Side-chain changes in a minibinder against HybE

The surface that the binder covers on HybE, a hydrogenase-2 operon protein from Escherichia coli, runs from a helix through the loop after it and across neighbouring loops and strands. It offers a phenylalanine and a tryptophan, surrounded by serines, backbone groups and a few charges.

Target sequence: MTEEIAGFQTSPKAQVQAAFEEIARRSMHDLSFLHPSMPVYVSDFTLFEGQWTGCVITPWMLSAVIFPGPDQLWPLRKVSEKIGLQLPYGTMTFTVGELDGVSQYLSCSLMSPLSHSMSIEEGQRLTDDCARMILSLPVTNPDVPHAGRRALLFGRRSGENA

Starting binder sequence: PSFDTFMKEQLKKLEKYLEGHPENKELTKFRDRLRWLIENGEEEMYESAIFFLLGYLKDKGIKLYDELDSDYREFLASV

Modelled complex:
């Protein structure tokens, strides 16, 4: 049988949160770009085209994430492979990752690293807002391509005091 | 090209730059941290690390920024 990843019958929110919390716990102590107090927070997941779609904020990043849905079998892909996807907000480029104990998933960075001045409440609200935004039709100049949206919204200012 | 391979290449370029700039203690400390991340395979943190490095280089006006930014854009385009 070709290696495949069976999707999640229910939202993987709890499993995803635990996996990122473990990464944070084992890796955190000497990295200057980490937010000093931001806990892992996972938005609610929504099925979009049969796939669990949401956002995750961690001490090092805010990302859009996609996990296989209840009726999906994903082919096993190479970690770090890039996949362009059509979301309601626009075309976004995702990267294949793997969460130990969960599954492969797709991620697209929205803010990396985080500003040290961001409060926990602001970060969690932003996470939920971004989860809604990526599933919404864009409110932008129709002549501006969305391929550079991440760079415009989040820039590279996160290299300061991260 | 994997992200791991890409990050190893950026580490090499950073190390080469620091051979000529031993006075930059901040960047030397960051290089040591980056090496640790790569050696431990913490791929979920790689993007944050490279963005921090790019932001630092840009803010300090360090010429290496131009090369690493170009490399990262090429990496994102390669699939």
């Amino acid at each position: 049988m070709t290696e495949e990843i069976a999707g999640f019958q229910t939202s993987p929110k709890a499993q995803v949160q635990a996996a990122f919390e473990e990464i944070a716990r084992r890796s955190m102590h000497d990295l200057s770009f980490l937010h000093p107090s931001m806990p892992v927070y996972v938005s609610d997941f929504t099925l979009f085209e049969g796939q669990w779609t949401g956002c995750v904020i961690t001490p090092w990043m805010l990302s859009a994430v996609i996990f296989p849905g209840p009726d999906q079998l994903w082919p096993l892909r190479k970690v770090s492979e890039k996949i362009g996807l059509q979301l309601p907000y626009g075309t976004m480029t995702f990267t294949v990752g793997e969460l130990d104990g969960v599954s492969q998933y797709l991620s697209c960075s929205l803010m990396s690293p985080l500003s040290h001045s961001m409060s926990i409440e602001e970060g969690q609200r932003l996470t939920d807002d971004c989860a809604r935004m990526i599933l919404s039709l864009p409110v932008t100049n129709p002549d501006v391509p969305h391929a550079g949206r991440r760079a415009l919204l989040f820039g590279r200012r996160s290299g300061e005091n991260a | 090209p994997s992200f791991d391979t890409f990050m190893k290449e950026q580490l090499k370029k950073l190390e080469k730059y620091l051979e000529g700039h031993p006075e930059n203690k901040e960047l030397t400390k960051f290089r040591d941290r980056l090496r640790w991340l790569i050696e431990n395979g913490e791929e979920e943190m790689y993007e944050s690390a490279i963005f921090f490095l790019l932001g630092y280089l840009k803010d300090k006006g360090i010429k290496l920024y131009d090369e690493l930014d170009s490399d990262y854009r090429e990496f994102l385009a390669s699939v």

All structures and outcomes here were computed, and no affinity was measured.

The 79-residue binder began with its second helix along target residues Ser27 to Phe33, and its third against target Phe33, Trp60 and Ser112. Each trial was built on and compared with the best sequence so far, called the working design.

Trial 1, Arg33Asp, was predicted to bind far better. In the binder's second helix, arginine had rested against target Asp30 and Leu31. Aspartate kept the Leu31 contact and hydrogen-bonded to both the backbone and side chain of target Ser32. The binder shifted, and its Lys29 reached the backbone of target Asp30. A short hydrogen-bond acceptor appeared to suit this loop, and the change entered the working design.

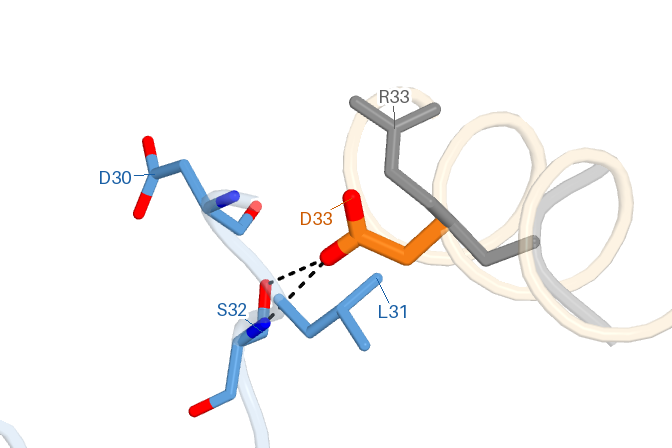
Arg33Asp beside target Asp30, Leu31 and Ser32, with the old side chain gray, the new one orange and target residues blue. Dashes in these pictures mark polar contacts in a single prediction; the text counts only contacts that most of the models share.

Trial 2, Asp33Arg/Trp36Lys/Met45Trp, came out far behind in the prediction. The binder could not be placed reliably, leaving its new contacts unknown. The changes removed the aspartate bonded to target Ser32 and the tryptophan lying against target Ser27, His29 and Leu31, while adding bulk where methionine had met target Phe33 and Trp60. Any of these could have mattered.

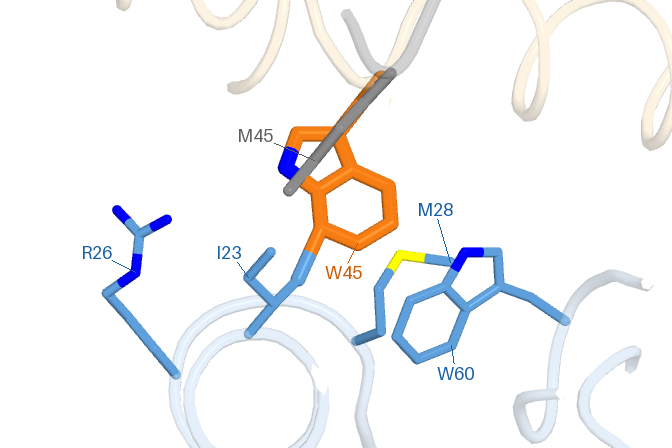
Met45Trp near target Ile23, Arg26, Met28 and Trp60, with the old binder overlaid on the new model.

Trial 3, Ser48Met/Ala49Val, was predicted to bind far worse. Both third-helix positions still touched target Phe33, but the serine's hydrogen bonds to target Trp60 and Ser112 disappeared, as did the backbone bond from binder Glu44 to Trp60. Larger side chains may have propped the helix away from the surface.

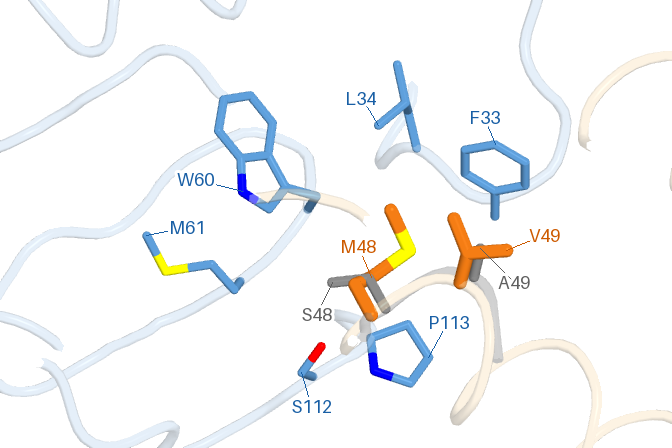
Ser48Met/Ala49Val among target Phe33, Trp60, Ser112 and Pro113.

In trial 4, Asp33Phe/Trp36Leu fell far behind in the prediction, and no dependable model of the complex emerged. Neither new side chain can form hydrogen bonds, so losing the polar links to target Ser32 and His29 was a plausible cause.

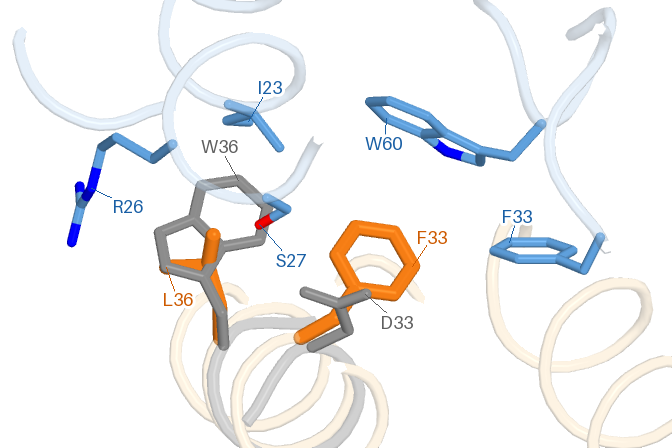
Asp33Phe/Trp36Leu near target Arg26, Ser27, Phe33 and Trp60, with the old binder overlaid on the new model.

Trial 5, Phe30Ile, left predicted binding about level. The second-helix phenylalanine had only grazed target Ser32 and Phe33, and isoleucine made no lasting contact, suggesting that the ring contributed little. The change was not kept.

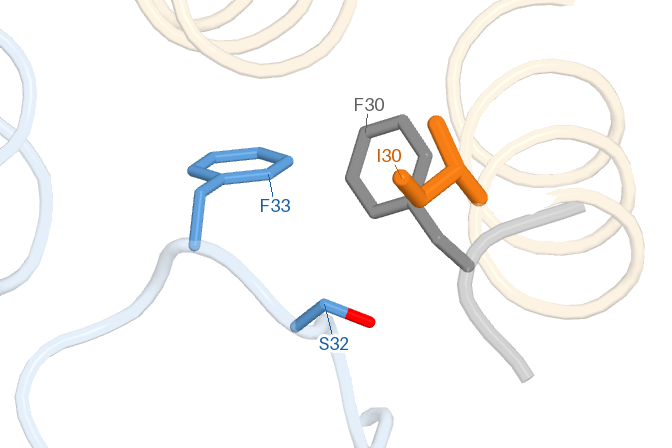
Phe30Ile beside target Ser32 and Phe33.

Trial 6, Ala49Leu, was predicted to bind worse. Leucine met target Phe33 as alanine had, but binder Ser48 lost contact with target Pro113, and binder Phe51 with target Ser112. Although hydrogen bonds formed elsewhere, the extra bulk probably disturbed the seating of the third helix.

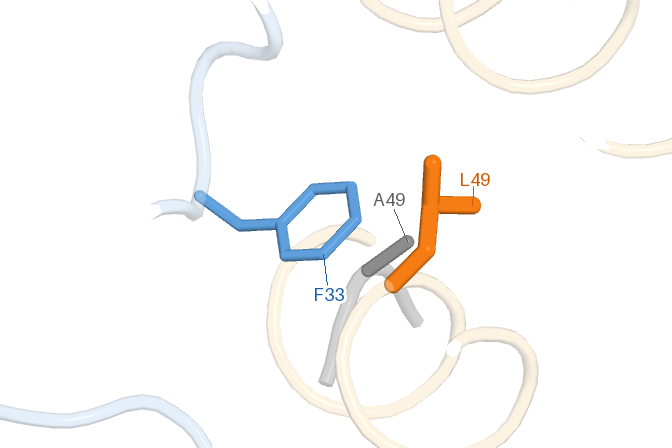
Ala49Leu beside target Phe33.

With Trp36Met/Glu47Thr/Phe52Ile, trial 7 came out far behind in the prediction. Binder Trp36 had bonded to target His29, Glu47 had bonded to target Ser109, and Phe52 had covered target Ser32, Phe33 and Pro113. The variant's placement was too uncertain to show which contacts survived, and no single change could be blamed.

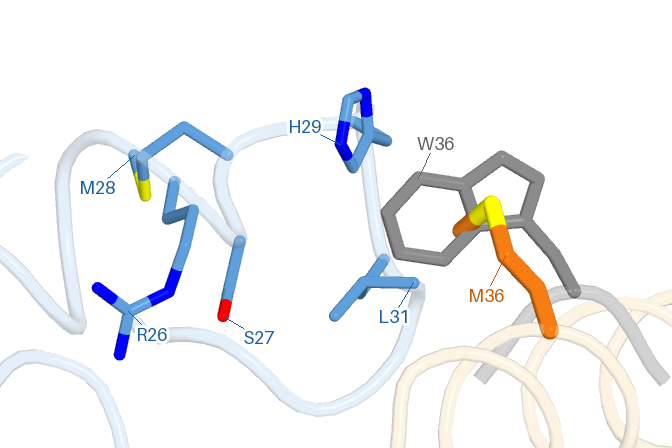
Trp36Met near target Ser27, His29 and Leu31.

Trial 8, Ser48Ala, made little difference to predicted binding. Alanine gave up the hydroxyl's hydrogen bonds but still nestled against target Phe33, Trp60 and Pro113, and its backbone bonded to target Ser112. Small size therefore seemed more important here than the hydroxyl. The working design retained serine.

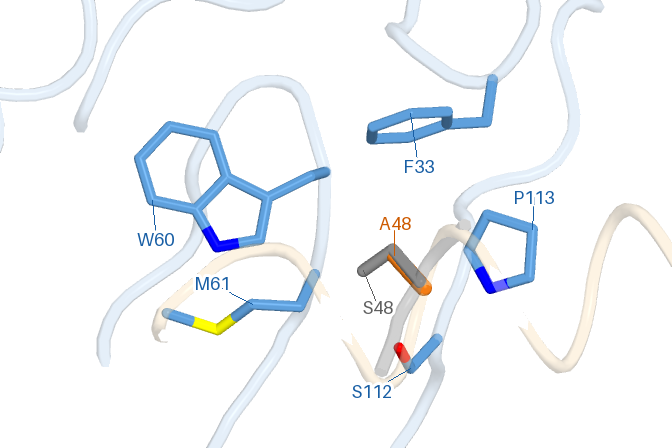
Ser48Ala among target Phe33, Trp60, Ser112 and Pro113.

Trial 9, Asp33Ser/Leu37Val/Val79Leu, was predicted to bind far worse and yielded no trustworthy arrangement of the two chains. Shorter side chains may have failed to reach target Ser32 from binder position 33 and target Phe33 from position 37. The effect of replacing the terminal valine, which had touched target Ser80, could not be separated.

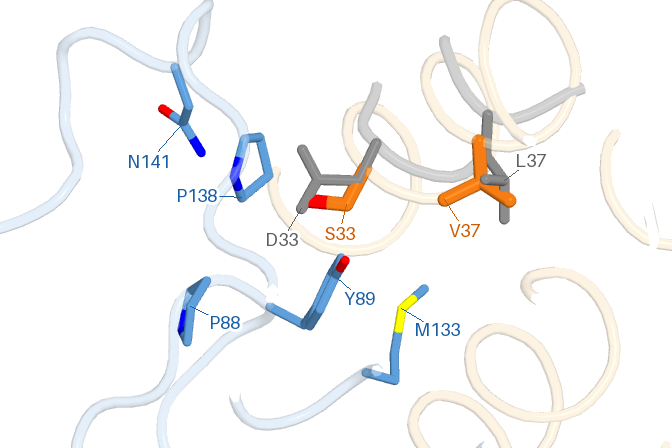
Asp33Ser/Leu37Val with target Pro88, Tyr89 and Met133, the old binder overlaid on the new model.

In trial 10, Glu42Leu/Phe52Gln finished far behind in the prediction. In the loop before the binder's third helix, leucine still touched target Arg26 but could not reproduce glutamate's salt bridge. Gln52 stayed against target Phe33 and Pro113 but lost Ser32, and binder Glu47 lost its bond to target Ser109. The missing charge, the missing ring or both may have been responsible.

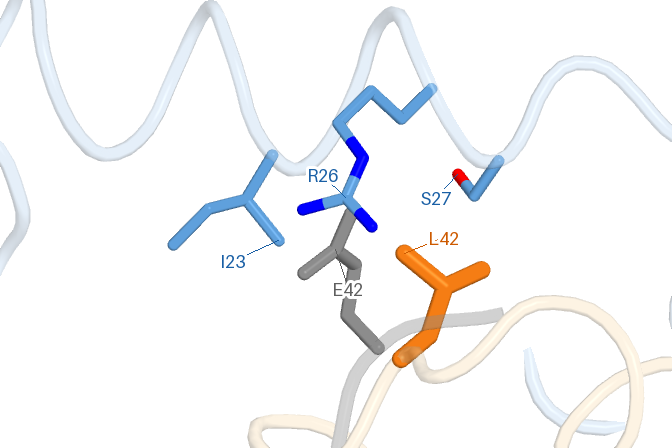
Glu42Leu beside target Ile23, Arg26 and Ser27.

Trial 11, Glu47His/Phe52Met/Leu76Tyr, was predicted to bind far worse. Histidine lost the hydrogen bond to target Ser109 and only brushed Ser112. Methionine kept the phenylalanine's partners, though a flexible chain may cover them less well than a flat ring. Tyr76, in the binder's fourth helix, made fuller contact with target Lys82, which evidently did not compensate.

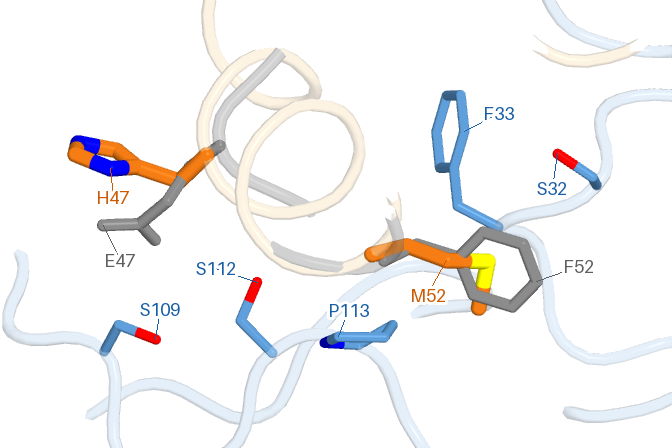
Glu47His/Phe52Met near target Ser32, Phe33, Ser109 and Pro113.

Trial 12, Met45Leu/Ser48Ala/Val79Gln, came out ahead in the prediction. Leucine kept methionine's hydrophobic contacts with target Phe33 and Trp60 but let go of Ser27. Ala48 sat as in trial 8, and the terminal glutamine left target Ser80 without finding a steady partner. These contacts did not explain the gain. All three changes were carried forward.

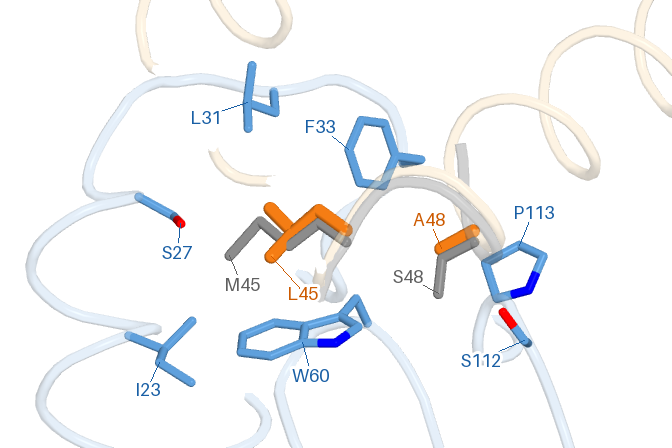
Met45Leu/Ser48Ala among target Ser27, Phe33, Trp60 and Ser112.

Trial 13, Leu45Met/Phe52Tyr, roughly tied with the new working design in the prediction. Methionine regained target Ser27, while tyrosine touched target Ser32 and Phe33 but not Pro113. The changes could have been neutral or could have cancelled, and the pair was set aside.

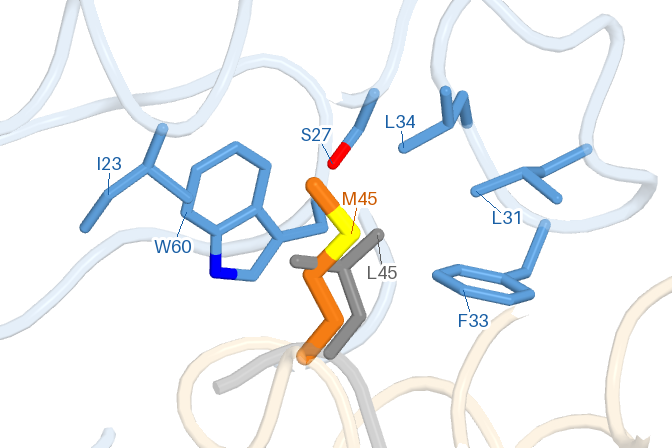
Leu45Met among target Ser27, Phe33 and Trp60.

Trial 14, Glu42Gln/Leu45Tyr, was predicted to bind worse. Tyrosine reached beyond target Phe33 and Trp60 to Ile23, Ser27, Leu31 and Leu34, and bonded to the Ile23 backbone. Glutamine, however, lost the salt bridge to target Arg26. As in trial 10, the charge may have mattered, though crowding by tyrosine was also possible.

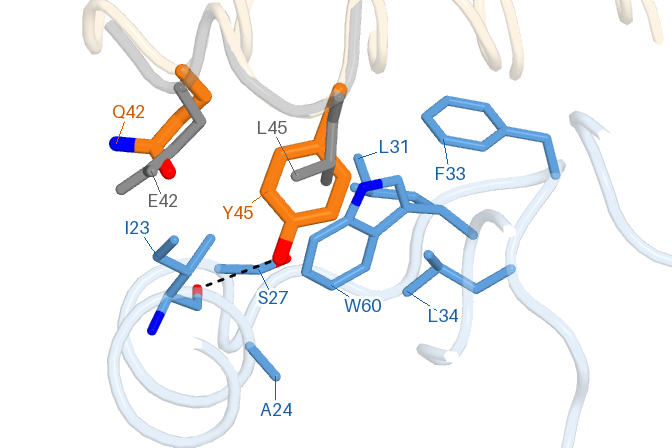
Glu42Gln/Leu45Tyr near target Ile23, Ser27, Phe33 and Trp60.

In trial 15, Phe30Ile/Phe52Tyr was predicted to bind better. Binder Phe30 had by now settled against target Phe33, whereas isoleucine only skimmed Ser32. Tyrosine preserved an aromatic ring against target Ser32, Phe33 and Pro113. The contacts offered no clear reason for the gain, and each change had appeared earlier in a level result, so the combination or the background may have mattered. Both joined the working design.

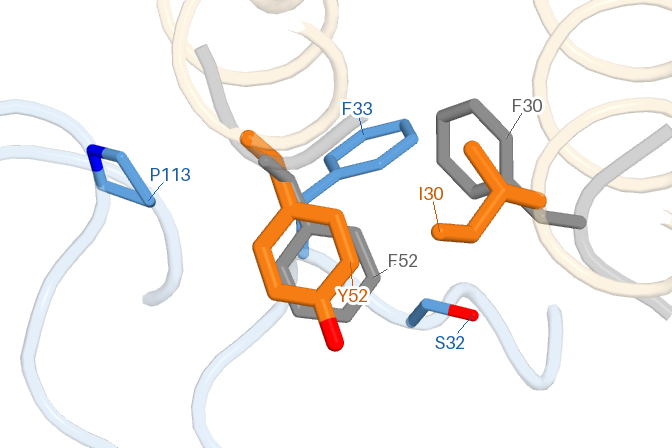
Phe30Ile/Phe52Tyr beside target Ser32, Phe33 and Pro113.

Trial 16, Leu34Ile/Phe51Asn, came out slightly ahead in the prediction. In the second helix, leucine had lacked a steady target contact, and isoleucine just reached target Phe33. In the third, asparagine replaced the ring's contact with target Ser112 with a hydrogen bond to that residue's backbone. An amide may suit this polar loop, although its effect was not isolated. Both changes were kept.

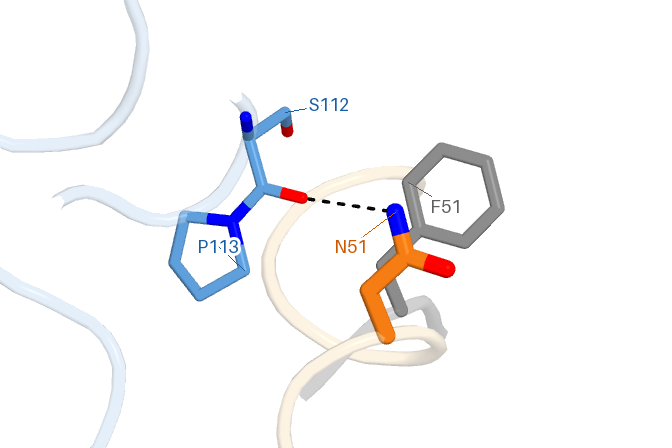
Phe51Asn beside target Ser112 and Pro113.

That variant was the best overall. It carried Phe30Ile/Arg33Asp/Leu34Ile/Met45Leu/Ser48Ala/Phe51Asn/Phe52Tyr/Val79Gln and was predicted to bind far better than the start, with a confidently modelled interface.

Final binder sequence: PSFDTFMKEQLKKLEKYLEGHPENKELTKIRDDIRWLIENGEEELYEAAINYLLGYLKDKGIKLYDELDSDYREFLASQ

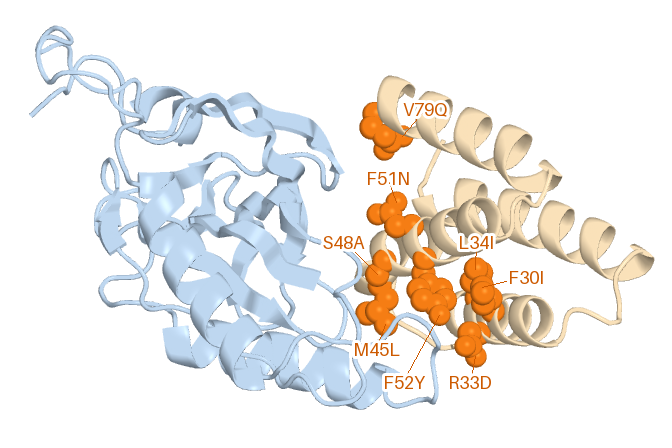
The whole final complex, with the target pale blue, the binder pale orange and side chains that differ from the start as orange spheres.

Against this surface, the predictions most clearly favored aspartate at binder position 33, hydrogen-bonded to target Ser32. Near target Phe33 and Trp60, they favored a closely seated helix with alanine or serine at 48, alanine at 49, and leucine or methionine at 45. Evidence from grouped changes supported keeping binder Trp36 against target His29 and Leu31, Glu42 paired with target Arg26, Glu47 bonded to target Ser109, and an aromatic ring at 52 over target Phe33 and Pro113. Asparagine at 51 had more tentative support. The predictions argued against adding bulk at 48 and 49, placing a large ring at 45, or giving up the acidic side chains at 33, 42 and 47, even in designs that gained contacts elsewhere.